Designing a minibinder against an HPt domain-containing protein

The target, a Devosiaceae HPt domain-containing protein or one domain of it: MAVEPQVQLSQPSPQRPIDRVHLARQCLGDAHLEEEILRLFDTTIATYFDRLKLAESFDDLAANLHAIKGASVGVGAVSVAALARSMEAELRAGRPLRMEQVHDLGMAVEEVRGFIARFLAEAEG

The starting minibinder, 81 residues long: KKKKKKKDDDDDDFFEWSEEEIEEIRRRLKRAKRSDEDSPGAYEPILKLFLEIFYFSAFSEEGEELKEEAYELYKKLRRRR

Structure prediction before any mutation:
């Protein structure tokens, strides 16, 4: 149980799990599309992360990280994208993923999913 | 955009879309357009296509054009629901 703890940096800046300006631009300013895209992303990112946790080869790990990165860049989930990109680079260098990287990615995914849940609850009432 | 990875500083870790991947997106969009009137399933495929286009559109003019095309179809399908 003693995992090498990664010091979690404070988040003093007003970062959001999703860059709302980017998302709005991608969705052409259509708030209804934003909601539907976020709903789809929520299930998509959860599925990709679950697959990542079950992957057993470098190729499968890399494919799942690539998918996570791509979807996350697209909607503006910048922290998830950055972590997935960094983890992809480890695999390309021939190094296995560290447990803390997978944990950090999972935390970032959960932060995004929590944001989406709140966003959608607000929009629907 | 042929050169993928260079130095850490210049690492624009863009996913480079092959011509085959672009054509597959175009085929999926054309298929969705053809079946939009009487296909209750066309709506969800167009949403999934947006996630793929969004990544590509962040890095190319062709991606932006595909996004606009998909959006017109999406609006049409949304009005009918």
């Amino acid at each position: 149980m003693a995992v090498e703890p990664q010091v979690q940096l404070s988040q003093p800046s007003p970062q959001r799990p999703i860059d709302r300006v980017h998302l709005a631009r991608q969705c052409l300013g259509d708030a209804h599309l934003e909601e539907e895209i976020l709903r789809l992303f929520d299930t998509t990112i959860a599925t990709y992360f679950d697959r990542l946790k079950l992957a057993e080869s470098f190729d499968d790990l890399a494919a799942n990280l690539h998918a996570i990165k791509g979807a996350s860049v697209g909607v503006g989930a910048v922290s998830v994208a950055a972590l997935a990109r960094s983890m992809e680079a480890e695999l390309r260098a021939g190094r296995p993923l560290r447990m803390e990287q997978v944990h950090d990615l999972g935390m970032a995914v959960e932060e995004v999913r929590g944001f989406i849940a709140r966003f959608l609850a607000e929009a629907e009432g | 955009k042929k050169k993928k990875k260079k130095k850490d500083d210049d690492d624009d870790d863009f996913f480079e879309w092959s011509e085959e991947e672009i054509e597959e997106i175009r085929r999926r969009l054309k298929r969705a357009k053809r079946s939009d009137e009487d296909s209750p399933g066309a709506y969800e495929p167009i949403l999934k296509l947006f996630l793929e286009i969004f990544y590509f559109s962040a890095f190319s003019e062709e991606g932006e054009e595909l996004k606009e095309e998909a959006y017109e179809l999406y609006k049409k399908l949304r009005r009918r629901r």

The target's site is mostly helical. It offers nonpolar residues such as Leu28, Leu33, Ile37 and Leu40, a stretch containing Gly70, Val73 and Gly74, and the polar Gln26, Asp30 and Glu36. The binder meets it mainly through helices 2 and 3. All structures and binding effects here are computed, not measured. Each trial makes substitutions in the running best, initially the starting design, and is compared with it.

1. What do K5N and L47A do, given that binder Lys5 has no steady contact and Leu47, in helix 2, rests against target Glu36? Result: The pair is expected to reduce affinity greatly. Neither new residue engages the target, and the binder loses contacts with target Leu40 and Gln26. The bulk of leucine may help seat the helix.

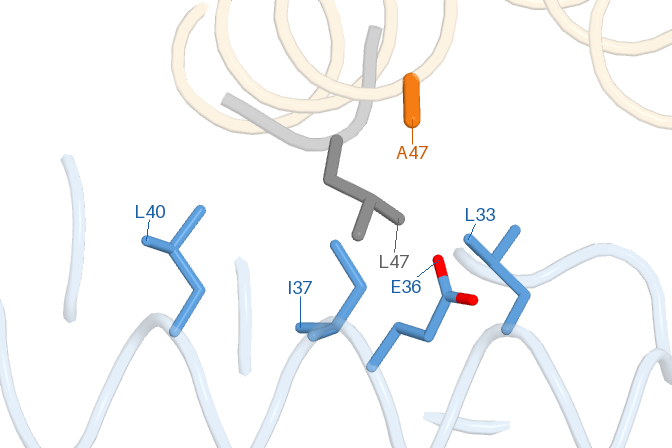
L47A beside target Glu36 and Leu40, with the old side chain gray, the new one orange and target residues blue. Only one of the repeated predictions is pictured each time, with dashes for its possible hydrogen bonds; the description keeps to bonds found in a majority of the models.

2. In binder helix 3, Tyr71 and Tyr74 hydrogen-bond to target Asp30 and Glu36 respectively, while the binder's loop residue Asp11 pairs with target Arg85. What follows from D11E, Y71F and Y74F? Result: Affinity is expected to fall. Both rings still touch target Leu33, but without hydroxyls they lose their hydrogen bonds, and Glu11 forms no salt bridge. Any of these losses could contribute.

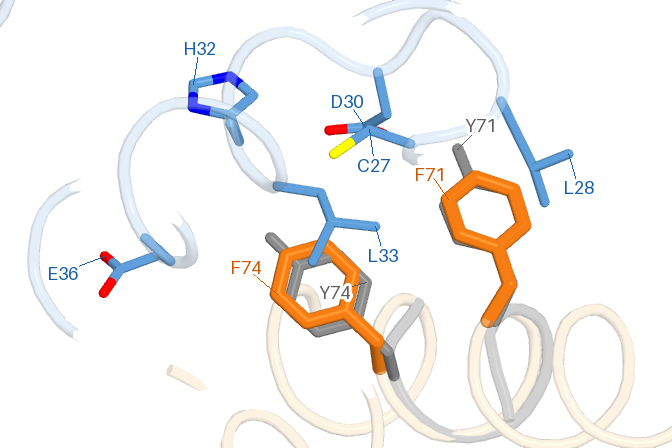
Y71F and Y74F near target Asp30, Leu33 and Glu36.

3. How do L47Y and S57E fare in helix 2, where Leu47 touches target Glu36 and Ser57 hydrogen-bonds to target Gln26? Result: They are expected to reduce affinity sharply. The binder cannot be placed reliably, so there are no contacts to explain why.

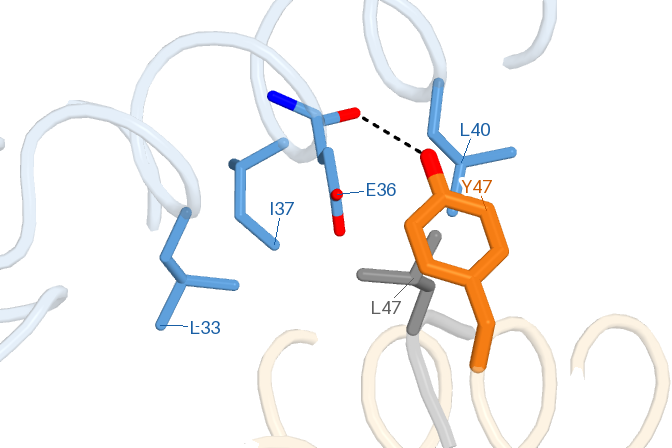
L47Y with target Leu33, Glu36 and Leu40.

4. Binder Asp13 forms salt bridges with target Lys69, Arg85 and Arg92, binder Ser57 bonds to target Gln26, and binder Arg78 pairs with target Asp30. What about D13E, S57H and R78Y? Result: A large reduction in affinity is expected. Tyr78 hydrogen-bonds to target His32, but Glu13 and His57 disengage. Both trials replacing Ser57 fare badly, hinting that its small polar side chain matters, though neither isolates it.

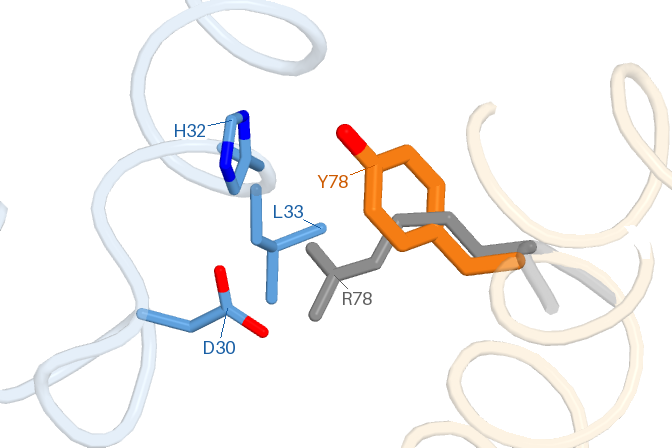
R78Y beside target Asp30 and His32.

5. What happens with D13G, Y55A and Y71H, which replace the salt-bridging Asp13, a tyrosine on target Gly70 and Val73, and the tyrosine bonded to target Asp30? Result: Expected affinity is about unchanged. Gly13 loses the bridges, Ala55 still touches Gly70, and His71 preserves the hydrogen bond. The bridges and the Tyr55 ring appear dispensable in this combination.

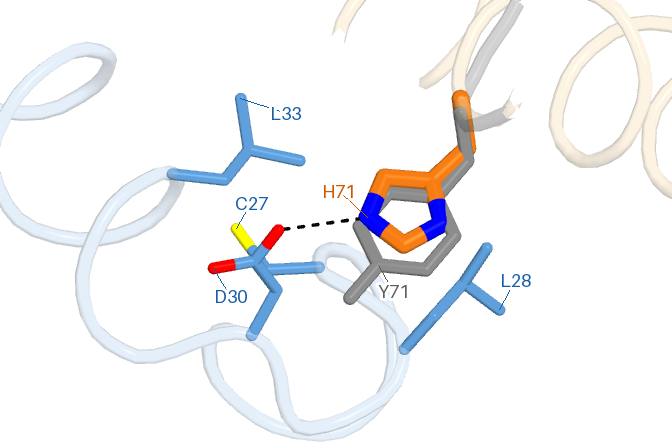
Y71H near target Leu28, Asp30 and Leu33.

6. Binder Phe54, in helix 2, lies among target Gln26, Cys27, Ile37 and Gly74, and binder Tyr71 covers target Leu28, Asp30 and Leu33. How do F54L and Y71L compare? Result: These substitutions are expected to reduce affinity. Leu54 no longer reaches Cys27 or Ile37, and Leu71 retains only Leu28. Shorter reach and the missing Asp30 hydrogen bond are both plausible causes.

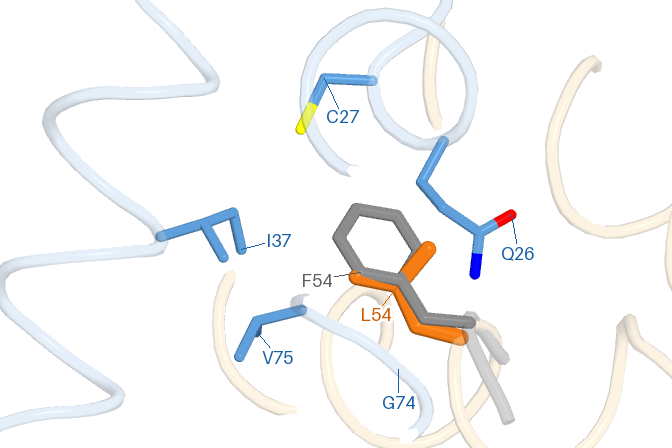
F54L among target Gln26, Ile37 and Gly74.

7. What comes of Y43M, F59E and Y71Q, when binder Tyr43 and Tyr71 bond to target Glu36 and Asp30, and binder Phe59 touches target Val73 from a loop? Result: Predicted affinity drops steeply. Met43 and Glu59 make no lasting contact, and Gln71 touches only target Leu28. Polarity alone apparently does not secure the bond to Asp30.

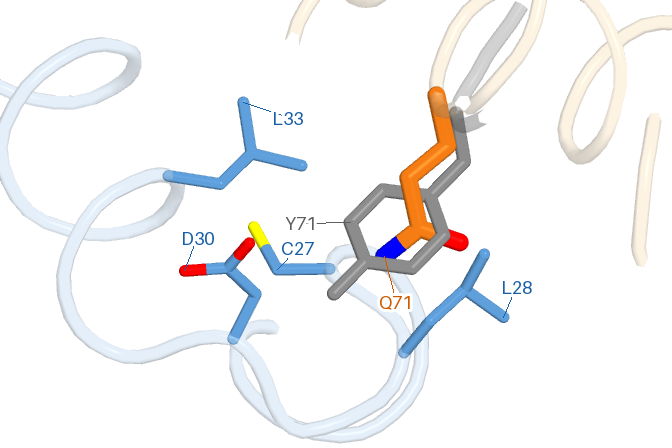
Y71Q with target Leu28 and Asp30.

8. Binder Asp11 pairs with target Arg85, Phe54 reaches target Ile37, and Tyr71 bonds to target Asp30. Where do D11A, F54W and Y71H lead? Result: They are expected to reduce affinity greatly. Trp54 adds target Leu23 and Val75, and His71 keeps its bond, but the Arg85 bridge goes, along with contacts to target Leu40 and Val73. The large indole may displace neighboring parts of the binder.

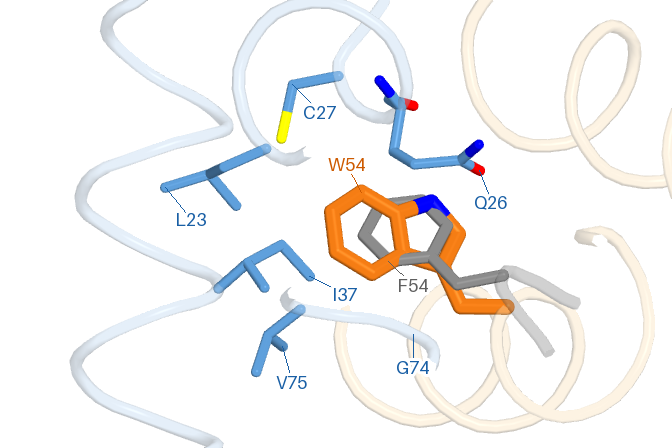
F54W among target Leu23, Gln26, Ile37 and Val75.

9. What if Y71H, at the position facing target Asp30, comes with F15D, at a helix 1 position with no steady contact? Result: Little change in affinity is expected. Asp15 stays unengaged, while His71 again loses target Leu33 but bonds to Asp30. A hydrogen-bonding ring seems an adequate stand-in for tyrosine, suggesting that trial 8 suffers from its other substitutions.

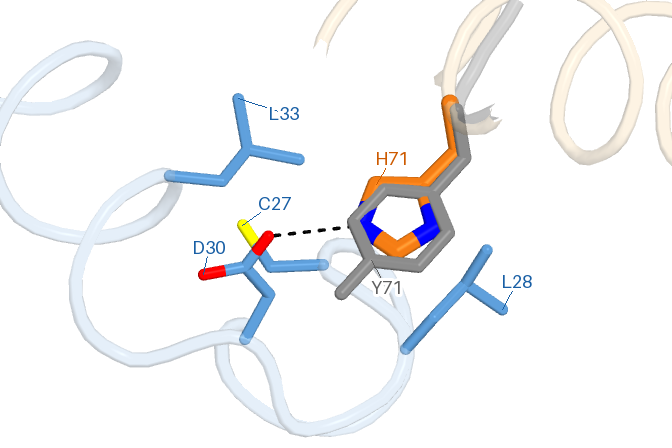
Y71H beside target Leu28, Asp30 and Leu33.

10. Binder Phe15 has no steady partner, whereas Arg78, in helix 3, meets target Asp30 and His32. What is the effect of F15L and R78F? Result: The pair is expected to reduce affinity. Leu15 stays free, and Phe78 keeps His32 without the salt bridge. Binder Tyr43 also loses its bond to target Glu36, so the cost may be indirect.

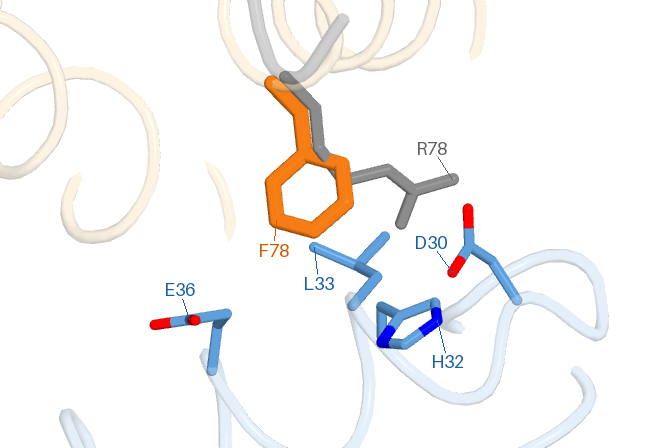
R78F near target Asp30, His32 and Glu36.

11. How about L51F and R78Q, with binder Leu51 resting on target Leu40 and Thr44, and binder Arg78 paired with target Asp30? Result: A large loss of affinity is predicted. Phe51 leaves Thr44 and adds target Ile37, Phe41, Ala71 and Val75. Meanwhile binder Gln78 only grazes target His32, and binder Tyr74 leaves target Glu36. The ring may alter how the helix sits, though the contacts do not settle this.

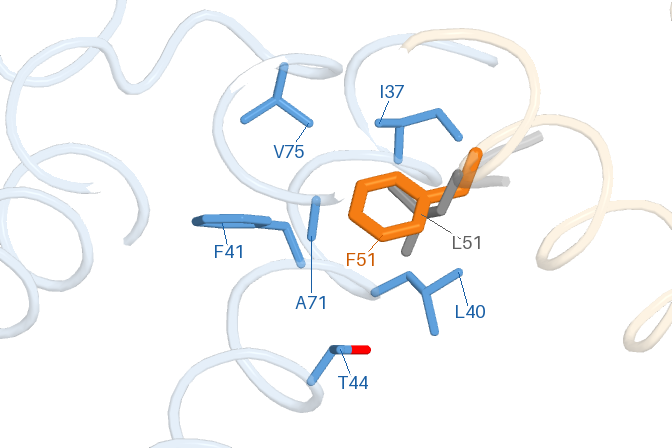
L51F among target Ile37, Leu40, Phe41 and Thr44.

12. Binder Tyr55 lies on target Gly70 and Val73, and binder Arg78 bridges to target Asp30. What do Y55E and R78V bring? Result: Affinity is expected to hold roughly steady. Glu55 keeps only Gly70, and Val78 brushes target His32. Both the bridge and binder Tyr74's bond to target Glu36 disappear, which points toward L51F as the likelier problem in trial 11.

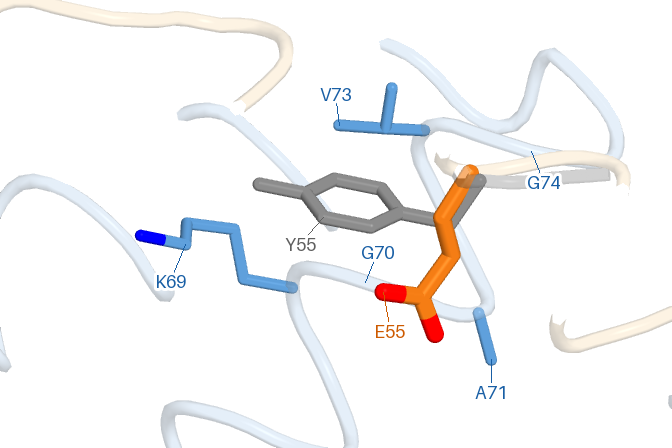
Y55E beside target Gly70 and Val73.

13. Binder Trp17 and Glu65 have no steady contacts, while Phe54 sits against target Gln26, Cys27, Ile37 and Gly74. How do W17T, F54M and E65R fare? Result: They are expected to enhance affinity, and all three enter the running best. Met54 keeps the backbone bond to Gln26 and trades Cys27 for target Val75. Binder Phe50 picks up Cys27, and binder Leu51 gains Ile37. Flexible methionine may let the helix settle more closely, although Thr17 and Arg65 could contribute without touching the target.

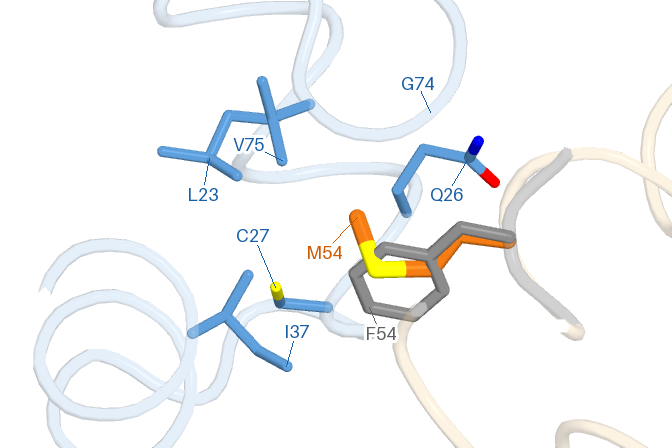
F54M among target Gln26, Ile37, Gly74 and Val75.

14. In the running best, Asp12 and Lys48 graze target Arg92 and Leu40 respectively, and Arg78 pairs with target Asp30. What follows from D12L, K48E and R78E? Result: Predicted affinity stays about level. Leu12 still grazes Arg92, Glu48 rests on Leu40, and Glu78 brings a like charge near Asp30. Binder Lys75 now bridges to Asp30, perhaps offsetting the repulsion.

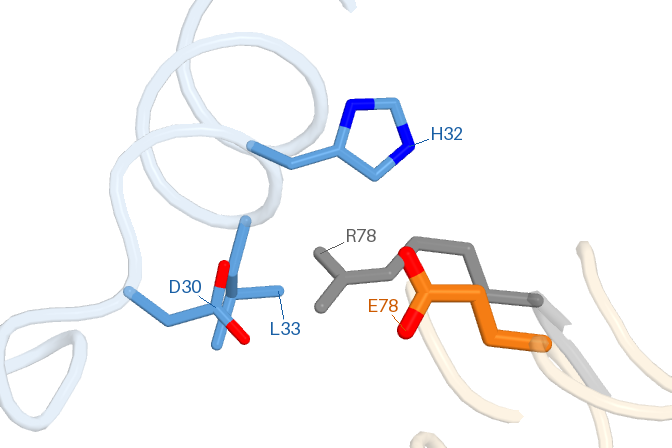
R78E near target Asp30 and His32.

15. Binder Phe14 now touches target Lys69 and Val73, binder Tyr43 bonds to target Glu36, and binder Lys67 bonds to target Gln26. What do F14W, Y43R and K67E do? Result: The set is expected to reduce affinity. Trp14 adds target Ala81 and Arg85, and Arg43 forms a salt bridge with Glu36, but Glu67 merely skims Gln26. Glutamate cannot donate lysine's hydrogen bonds, a loss that may outweigh the gains.

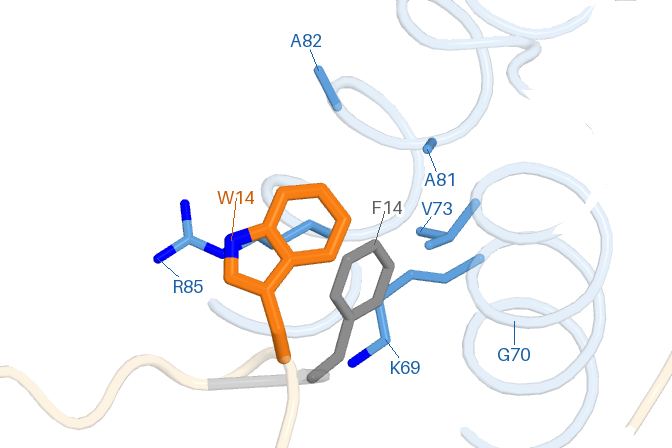
F14W with target Lys69, Val73, Ala81 and Arg85.

16. What about Y43M, F50W and Y74F, where both binder tyrosines bond to target Glu36 and Phe50 lies on target Cys27, Leu33 and Ile37? Result: Much lower affinity is expected. Trp50 adds target Leu28, but Met43 and Phe74 both leave Glu36, and binder Met54 loses its backbone bond to target Gln26. Crowding and a carboxylate stripped of partners are possible reasons.

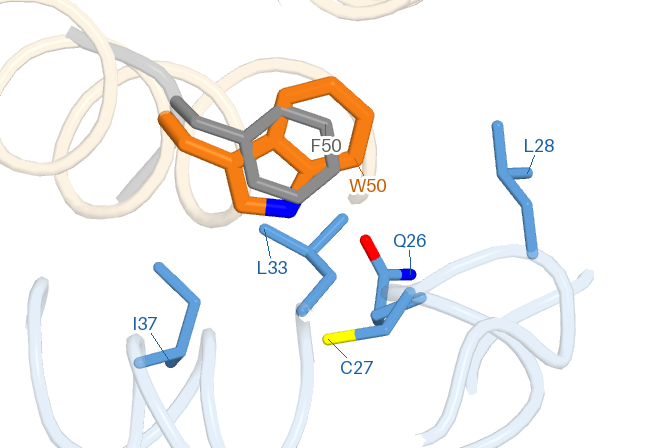
F50W among target Cys27, Leu28, Leu33 and Ile37.

17. Binder Asp13 currently has no steady contact, while Lys67 and Tyr71 bond to target Gln26 and Asp30. How do D13W, K67Y and Y71R turn out? Result: They are expected to reduce affinity markedly. Trp13 reaches target Lys69 and Glu88, Tyr67 bonds only to the Gln26 backbone, and Arg71 touches only target Leu28. Binder Tyr43 also leaves target Glu36. Opposite charge seems insufficient to engage Asp30 without suitable geometry.

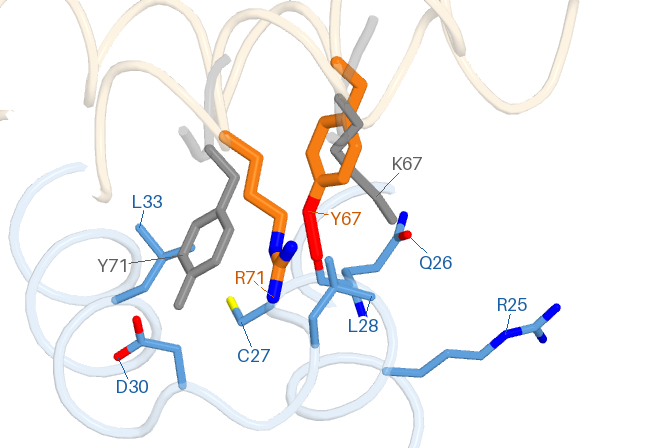
K67Y and Y71R near target Gln26, Leu28 and Asp30.

18. In binder helix 1, Asp12 grazes target Arg92 and Phe14 rests on target Lys69 and Val73. What comes of D12T and F14L? Result: No appreciable shift in affinity is expected. Thr12 has no lasting contact and Leu14 just brushes Lys69, suggesting that these contacts contribute little.

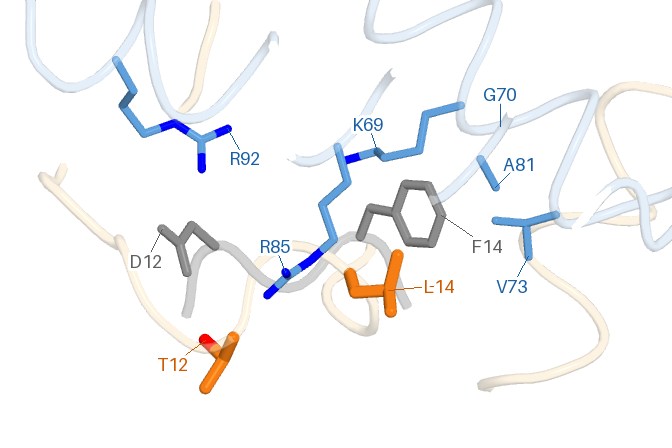
F14L and D12T with target Lys69, Val73 and Arg92.

19. Near the end of binder helix 2, Ile53 has no steady contact and Tyr55 covers target Gly70 and Val73. What happens with I53L and Y55P? Result: The pair is expected to enhance affinity and joins the running best. Pro55 keeps both contacts and adds target Gly74, while binder Asp13 pairs with target Arg92. Proline often disrupts helices, but its compact ring may suit the surface that glycines leave open. Leu53 makes no steady contact, yet may share the credit.

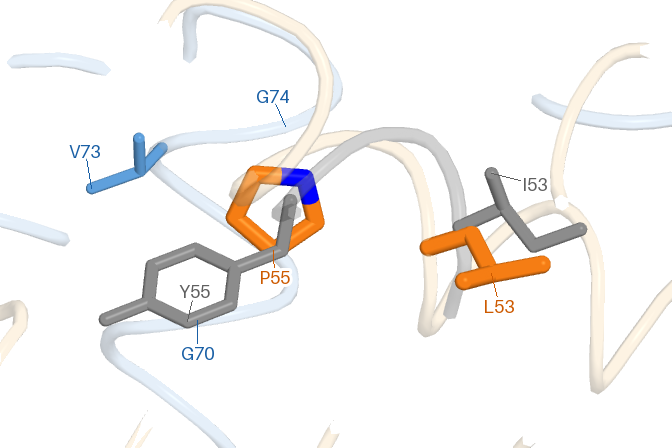
Y55P and I53L with target Gly70, Val73 and Gly74.

The best design overall carries W17T, I53L, F54M, Y55P and E65R, and has a confidently modelled interface and higher predicted affinity than the start: KKKKKKKDDDDDDFFETSEEEIEEIRRRLKRAKRSDEDSPGAYEPILKLFLELMPFSAFSEEGERLKEEAYELYKKLRRRR

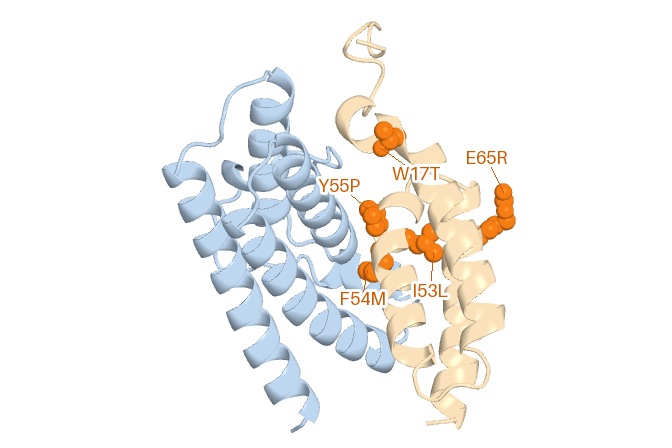
The final complex, with the target pale blue, the binder pale orange and side chains that differ from the start as orange spheres.

The predictions favor a nonpolar face on binder helix 2, made of Leu47, Phe50, Leu51, flexible Met54 and compact Pro55, spanning the target from Leu33, Ile37 and Leu40 to Gly70 and Gly74. Around it they favor hydrogen-bond donors: binder Tyr43 for target Glu36, binder Ser57 and Lys67 for target Gln26, and tyrosine or histidine at binder position 71 for target Asp30. Helix 1 contacts and the binder's Arg78 salt bridge appear more negotiable.

Because substitutions come in groups, individual preferences remain inferences. Still, the predictions disfavor designs that enlarge binder positions 50, 51 or 54, replace Leu47 with alanine or tyrosine, or give up the hydrogen bonds at 43, 57, 67 or 71. They favor side chains that fit together and preserve these polar anchors over bigger ones that simply touch more of the target.